Side-chain replacements in a minibinder against an Orientia tsutsugamushi repeat protein

The target was a tetratricopeptide repeat protein with two repeats from Orientia tsutsugamushi.

Target sequence: MYAFYSLLSIFSLILNWRYYNKGICLSKLEQYKEAIESFDLAIKYKPNHANAYCNKGVCLYKLGQHQEVIVNFDLAIKYDPNNGTLYKLINILRQEIAGIKK

Starting binder: SVTIDDVAEKFKKFVEDLKSGELTDPEEINEVLAELYDLAEEYFSEEEKEELEEKMIKILEENGMNREDLDELLMEYAENGVADDYLKEKQ

The predicted pose of the binder on its target:
């Protein structure tokens, strides 16, 4: 018998919550690379965590990694498709990325 | 030494405190969750962690909850992220 789905375990829920909040704290300290690593660990334990993808996307933007921003926002939309705030954020960031090409 | 029932009882109090609204602060929630995880990793085999998991699921059921209910409740107490802050800054 296969090991039961560890992603559905309470331990996975605990790890997702802890790494997500660690990522938030690191990003508020402007430690964007470290924040992304924590958001990636949160996503490992909850692969459909829309807010983690969204916040990772903002951190990537702050690091100038603009191609990866779009990938993560697309995943955030996939997992939370009725989020009007996310669509507003995407529009703002797309305009700013286009403006960088002065 | 730490037993499975010791950790299960800590989880039970955690769930009760979340439901009652006595525990809502993200830093305090993280401290409790860190302790639960660290005790289990330090003292328990994989088989013992599975036994603890079964007890934790029962504790949730006794409180009228499943795993998804706990996840939703915890996300209500998570801090607002930098995406929210960034959007507010640009508006």
């Amino acid at each position: 018998m296969y090991a039961f789905y560890s992603l559905l375990s309470i331990f996975s829920l605990i790890l997702n919550w802890r790494y997500y909040n660690k990522g938030i704290c690191l990003s508020k300290l402007e430690q964007y690379k470290e924040a992304i690593e924590s958001f990636d660990l949160a996503i490992k334990y909850k692969p459909n965590h829309a807010n983690a993808y969204c916040n990772k996307g903002v951190c990537l933007y702050k690091l100038g990694q603009h191609q990866e921003v779009i990938v993560n926002f697309d995943l955030a939309i996939k997992y939370d498709p009725n989020n009007g705030t996310l669509y507003k954020l995407i529009n703002i960031l797309r305009q700013e990325i286009a403006g960088i090409k002065k | 030494s730490v037993t499975i029932d010791d950790v299960a009882e800590k989880f039970k109090k955690f769930v009760e405190d979340l439901k009652s609204g006595e525990l809502t602060d993200p830093e305090e929630i993280n401290e409790v969750l860190a302790e639960l995880y660290d005790l289990a990793e330090e003292y328990f085999s994989e088989e013992e962690k599975e036994e603890l998991e079964e007890k934790m699921i029962k504790i949730l059921e006794e409180n009228g909850m499943n795993r998804e209910d706990l996840d939703e409740l915890l996300m209500e107490y998570a801090e607002n992220g930098v995406a929210d802050d960034y959007l507010k800054e640009k508006q």

All structures and binding effects described here were computed, and none was measured in a laboratory.

The first mutant combined D71E, V82A, A83L and L87F, and its predicted binding was about level with the starting design's. Binder L83 reached target C54, T85, L86 and L89, and binder F87 added target L89 and I92, but the smaller A82 gave up target S27 and K28. Binder E71 kept the salt bridge to target K46. Gains and losses may have cancelled, and the starting design remained the current lead.

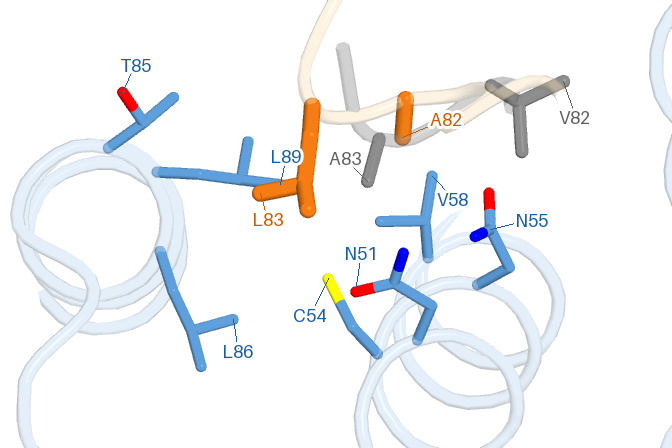
A83L and V82A near target C54, N55, V58 and L89, with old side chains gray, new ones orange and target residues blue. In every panel, a dashed line is a polar contact in that particular model; the discussion ignores those that don't recur across predictions.

Grafting E53A, R67F, N80Q and A83V onto the current lead greatly loosened its predicted grip. Binder E53 and R67 had hydrogen-bonded to the backbone of target I10 and L8, respectively. Alanine and phenylalanine side chains cannot do that, so this exposed loop probably lost its polar anchors, although F67 still lay against it.

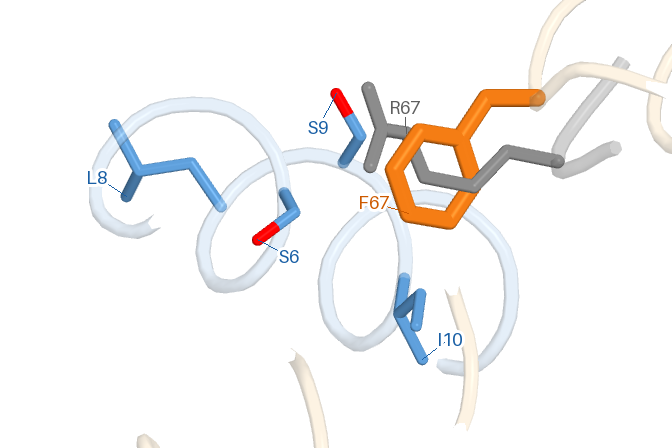
R67F beside target S6, L8, S9 and I10.

F11L, Y37R and A78S in the binder weakened predicted binding sharply, leaving no reliable placement on the target. The original residues had rested against target I10, L15 and Y20, respectively. Smaller or more polar side chains may have suited these hydrophobic partners poorly.

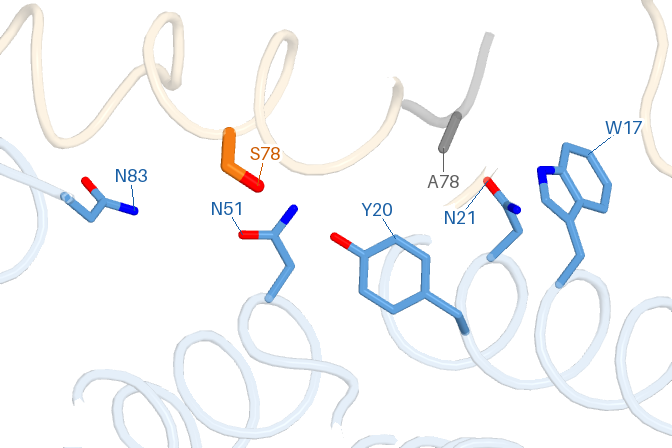
A78S laid onto the earlier pose, near target W17, Y20 and N21.

Modeling suggested that with I29L, L70A, L74R and Q91N the binder lost much of its affinity, and its position became uncertain. Binder I29 and L74 had both packed against target W17, and binder L70 against target L13. Shrinking one leucine and swapping the other for a charge plausibly spoiled this nonpolar seam.

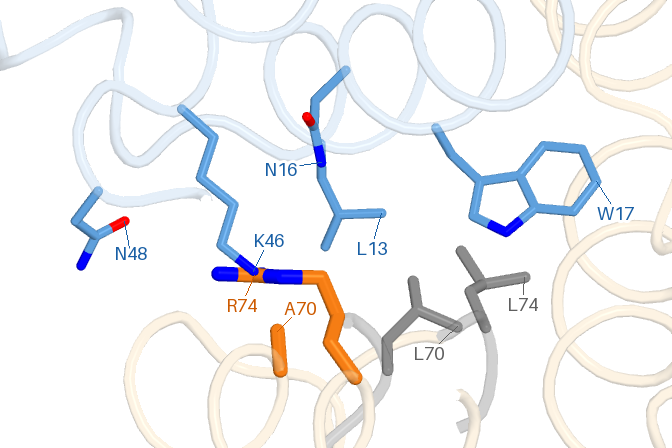
L74R and L70A laid onto the earlier pose, near target L13, N16 and W17.

Binding was next examined for N30D, R67K and V82P, and the predicted result was a gain. In helix 2, binder D30 formed a salt bridge with target R18, which the asparagine had only grazed. Binder K67 preserved the hydrogen bond to the target L8 backbone, and binder P82, at the start of helix 5, sat against target S27, N55 and V58. The new charge pair may have helped, but it was not tested alone. This mutant became the current lead.

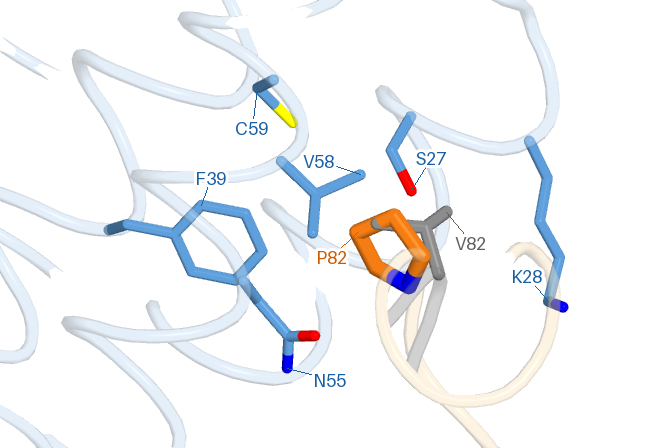
V82P among target S27, K28, F39, N55 and V58.

Adding P26V, L33P, D71E and A78V to the new lead loosened its modeled hold considerably and shifted the pose. Binder L33 had spanned target I14, W17 and R18, whereas the proline met target F11 instead, and the backbone hydrogen bonds to target L8 and I10 disappeared. A proline within helix 2 could have distorted a central binding surface.

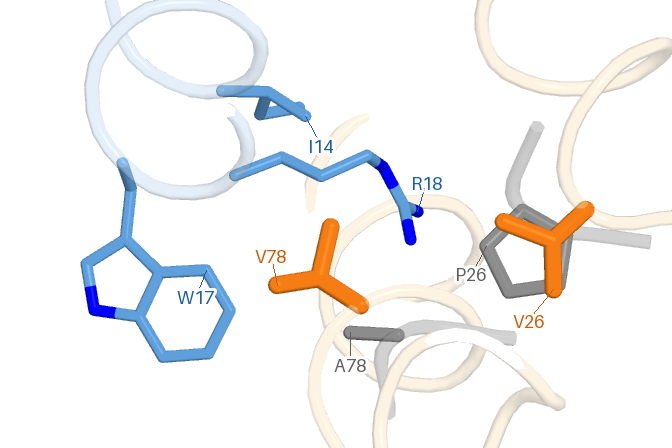
A78V and P26V near target I14, W17 and R18, with the old binder laid onto the new pose.

M75Y, P82V and D85Q weakened predicted binding. Binder M75 had nestled against target W17, Y20 and H49, and the tyrosine traded these for a hydrogen bond to target N51. Binder Q85 lost the salt bridge to target K28, though binder E79 picked one up. Lost aromatic packing was a plausible cost, but the return to valine at 82 may also have mattered.

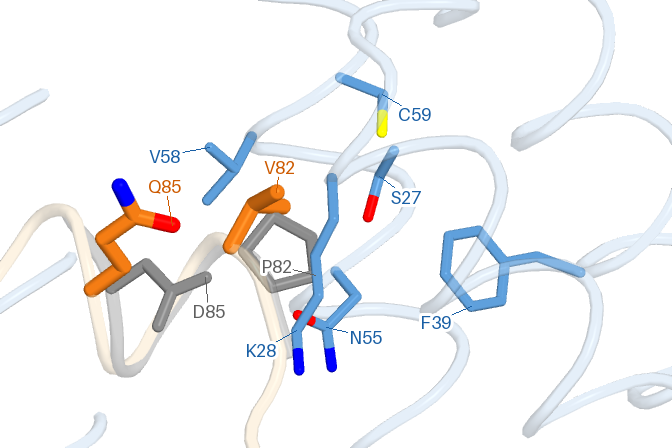
P82V and D85Q near target S27, K28, N55 and V58.

The model suggested that with L52D, I57G, A83G and K90R the binder lost a great deal of affinity and docked differently. Binder L52 had covered target F11, while the aspartate found no lasting partner, and binder position 90 left target I92 and E96 for target L29. Putting glycine into helices 3 and 5 may also have made them less stable.

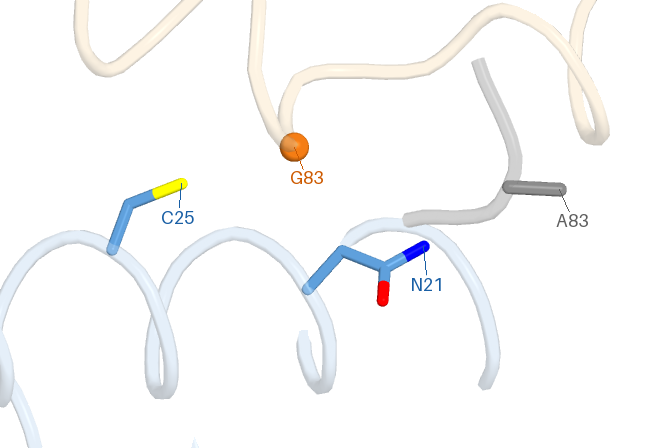
A83G near target N21 and C25, with the old binder laid onto the new pose.

For L33I, D71W, M75E and K90E, the computed result was a loss relative to the current lead. Binder I33 kept the leucine's partners, but W71 gave up the salt bridge to target K46, and E75 exchanged aromatic packing for hydrogen bonds to target H49 and N51. Binder E90 put a negative charge beside target E96, probably turning attraction into repulsion.

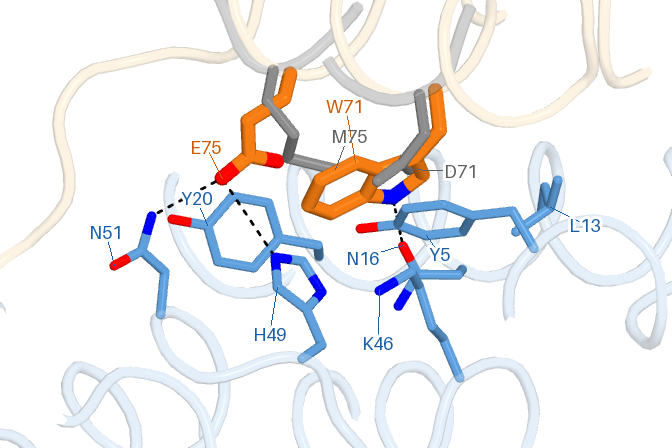
M75E and D71W near target L13, N16, K46, H49 and N51.

Grafting on L36F, E41Y, I57W and L74W greatly weakened the predicted grip and moved the binder. Its W74 lay against target L13 instead of W17, and binder I29 and L33 lost that tryptophan too. The added aromatic bulk may have been too much for the original fit.

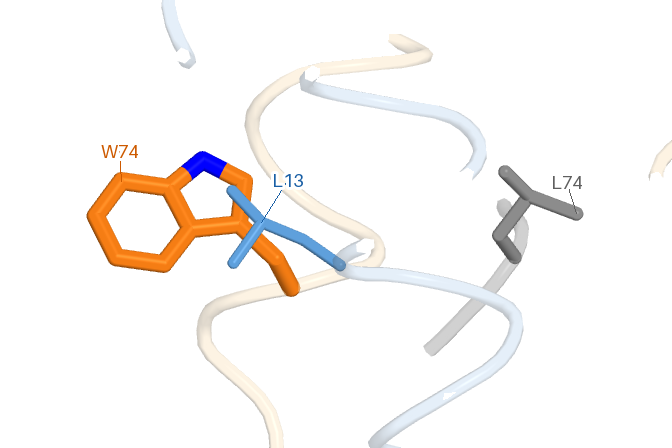
L74W beside target L13, with the old binder laid onto the new pose.

A34S, Y37E, K67E and M75N reduced predicted binding. Binder S34 and E37 gained polar interactions with target R18, but E67 could not donate the lysine's hydrogen bond to the target L8 backbone. Binder N75 only brushed target W17, where methionine had packed. The extra bonds to the arginine apparently did not make up for these losses.

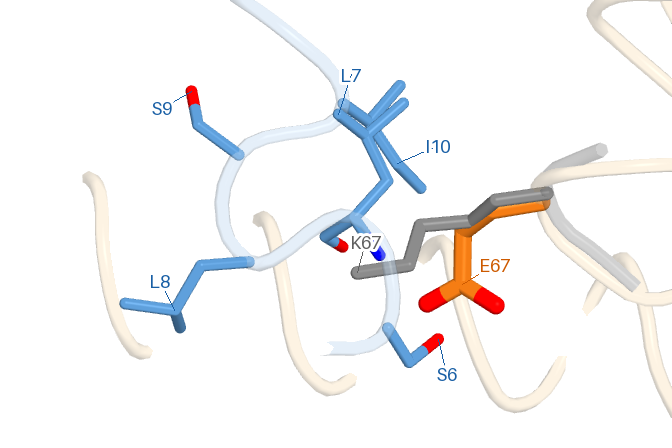
K67E beside target L8, S9 and I10.

Modeling suggested that L33N, A40R, L60F and L87I cost the binder much of its affinity, and no trustworthy complex emerged. A polar asparagine replaced the leucine covering target I14 and W17, and a long, charged arginine replaced the alanine against target F11. Either could have disrupted the hydrophobic center.

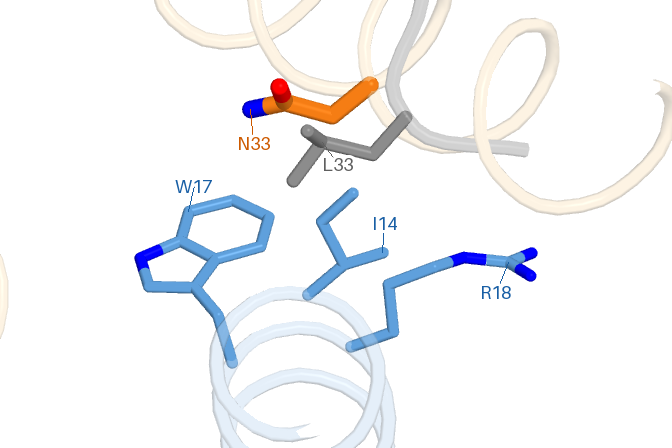
L33N laid onto the earlier pose, near target I14, W17 and R18.

The mutant with Y37N, I57V, Y77R and D85R showed a predicted gain over the current lead. Binder position 37 moved from target Y5 and L15 to target F11, and binder L60 settled against target I10. Binder R85 lay alongside target K28, whose salt bridge passed to binder E79, while V57 and R77 made only glancing contact. These contacts did not clearly explain the gain. All four replacements were carried forward into the new lead.

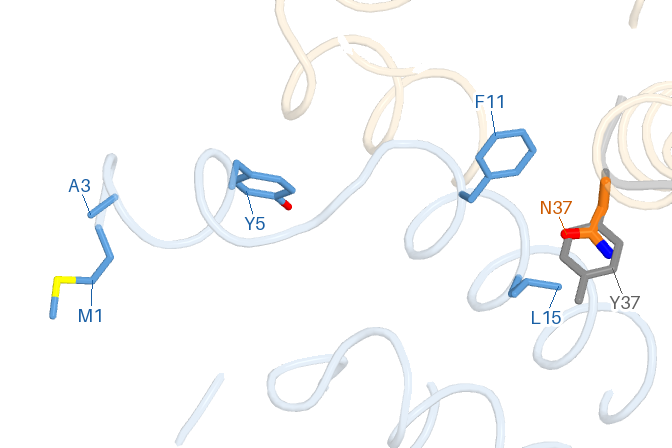
Y37N near target Y5, F11 and L15.

Introducing L33W, A40S, K67Y and E68F loosened the predicted grip severely. Binder W33 and S40 kept their predecessors' partners, but Y67 lost the hydrogen bond to the target L8 backbone and the packing on target I10, and binder F68 left target Y5 for L8. As with the earlier phenylalanine, a ring at 67 seemed a poor substitute for a flexible, positive donor.

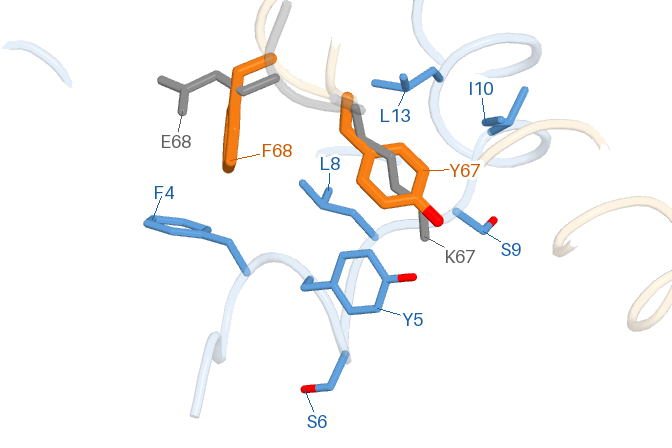
K67Y and E68F near target Y5, L8, S9, I10 and L13.

G81A, R85G and Y86F left predicted binding about as it was. Binder F86 lost the hydrogen bond to target E96 but kept its packing and added target V58 and L89. Binder A81 stayed peripheral, and G85 no longer touched target K28. This suggested that neither the tyrosine hydroxyl nor the arginine was essential, and the current lead was kept.

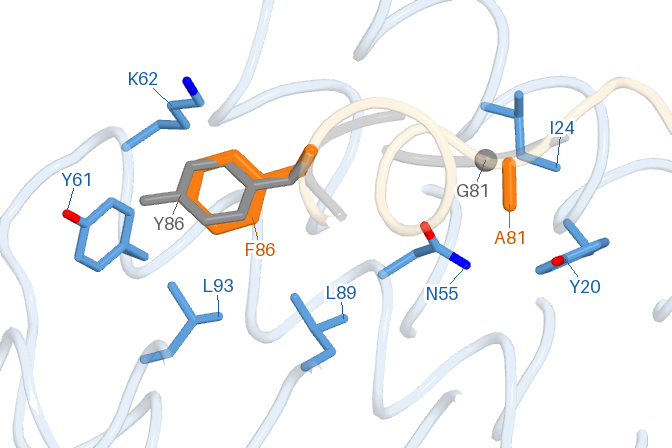
Y86F and G81A near target I24, N55, Y61, K62 and L93.

Modeling suggested that with E53T, M56T, E68S and L74N the binder lost affinity heavily and had no dependable pose. Binder E53 and M56 had held target I10, binder E68 had touched target Y5, and binder L74 had packed on target W17. The shorter, polar side chains probably could not cover the same surfaces.

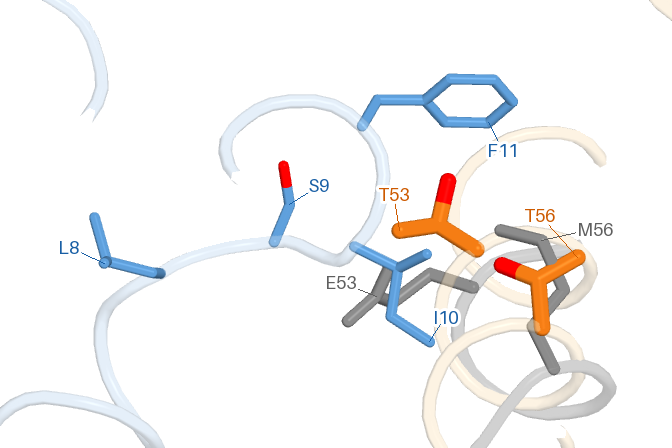
E53T and M56T laid onto the earlier pose, near target S9, I10 and F11.

The best design overall carried N30D, Y37N, I57V, R67K, Y77R, V82P and D85R. Its interface was modeled with confidence, and its predicted binding was far better than at the start.

Final binder: SVTIDDVAEKFKKFVEDLKSGELTDPEEIDEVLAELNDLAEEYFSEEEKEELEEKMVKILEENGMNKEDLDELLMERAENGPADRYLKEKQ

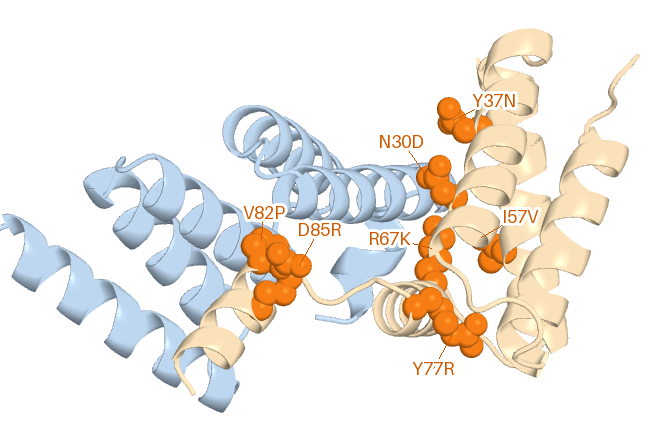
The final complex, with the target pale blue, the binder pale orange and side chains that differ from the start as orange spheres.

Because replacements always came in groups, the preferences at single positions remain inferences. The predictions favored close, nonpolar cover for target I10, F11, L13, I14, W17 and Y20, supplied by binder F11, I29, L33, A40, L52, M56, L74, M75 and A78. Every mutant that altered L33, L74 or M75 fared worse, whether the new side chain was polar or bulkier. The target's loop from L8 to I10 appeared to want backbone hydrogen bonds, from binder E53 and a lysine or arginine at 67.

Around that center, the predictions favored acidic binder residues at 30, 71 and 79, facing target R18, K46 and K28, and lysine at 90 facing target E96. The best design also had asparagine at 37, proline at 82 and a ring at 86 against target Y61 and L93, while position 85 seemed tolerant. The models argued against proline or glycine within helices 2 and 3, rings at binder 67 or 74, new charges against the hydrophobic center, and an acid beside target E96.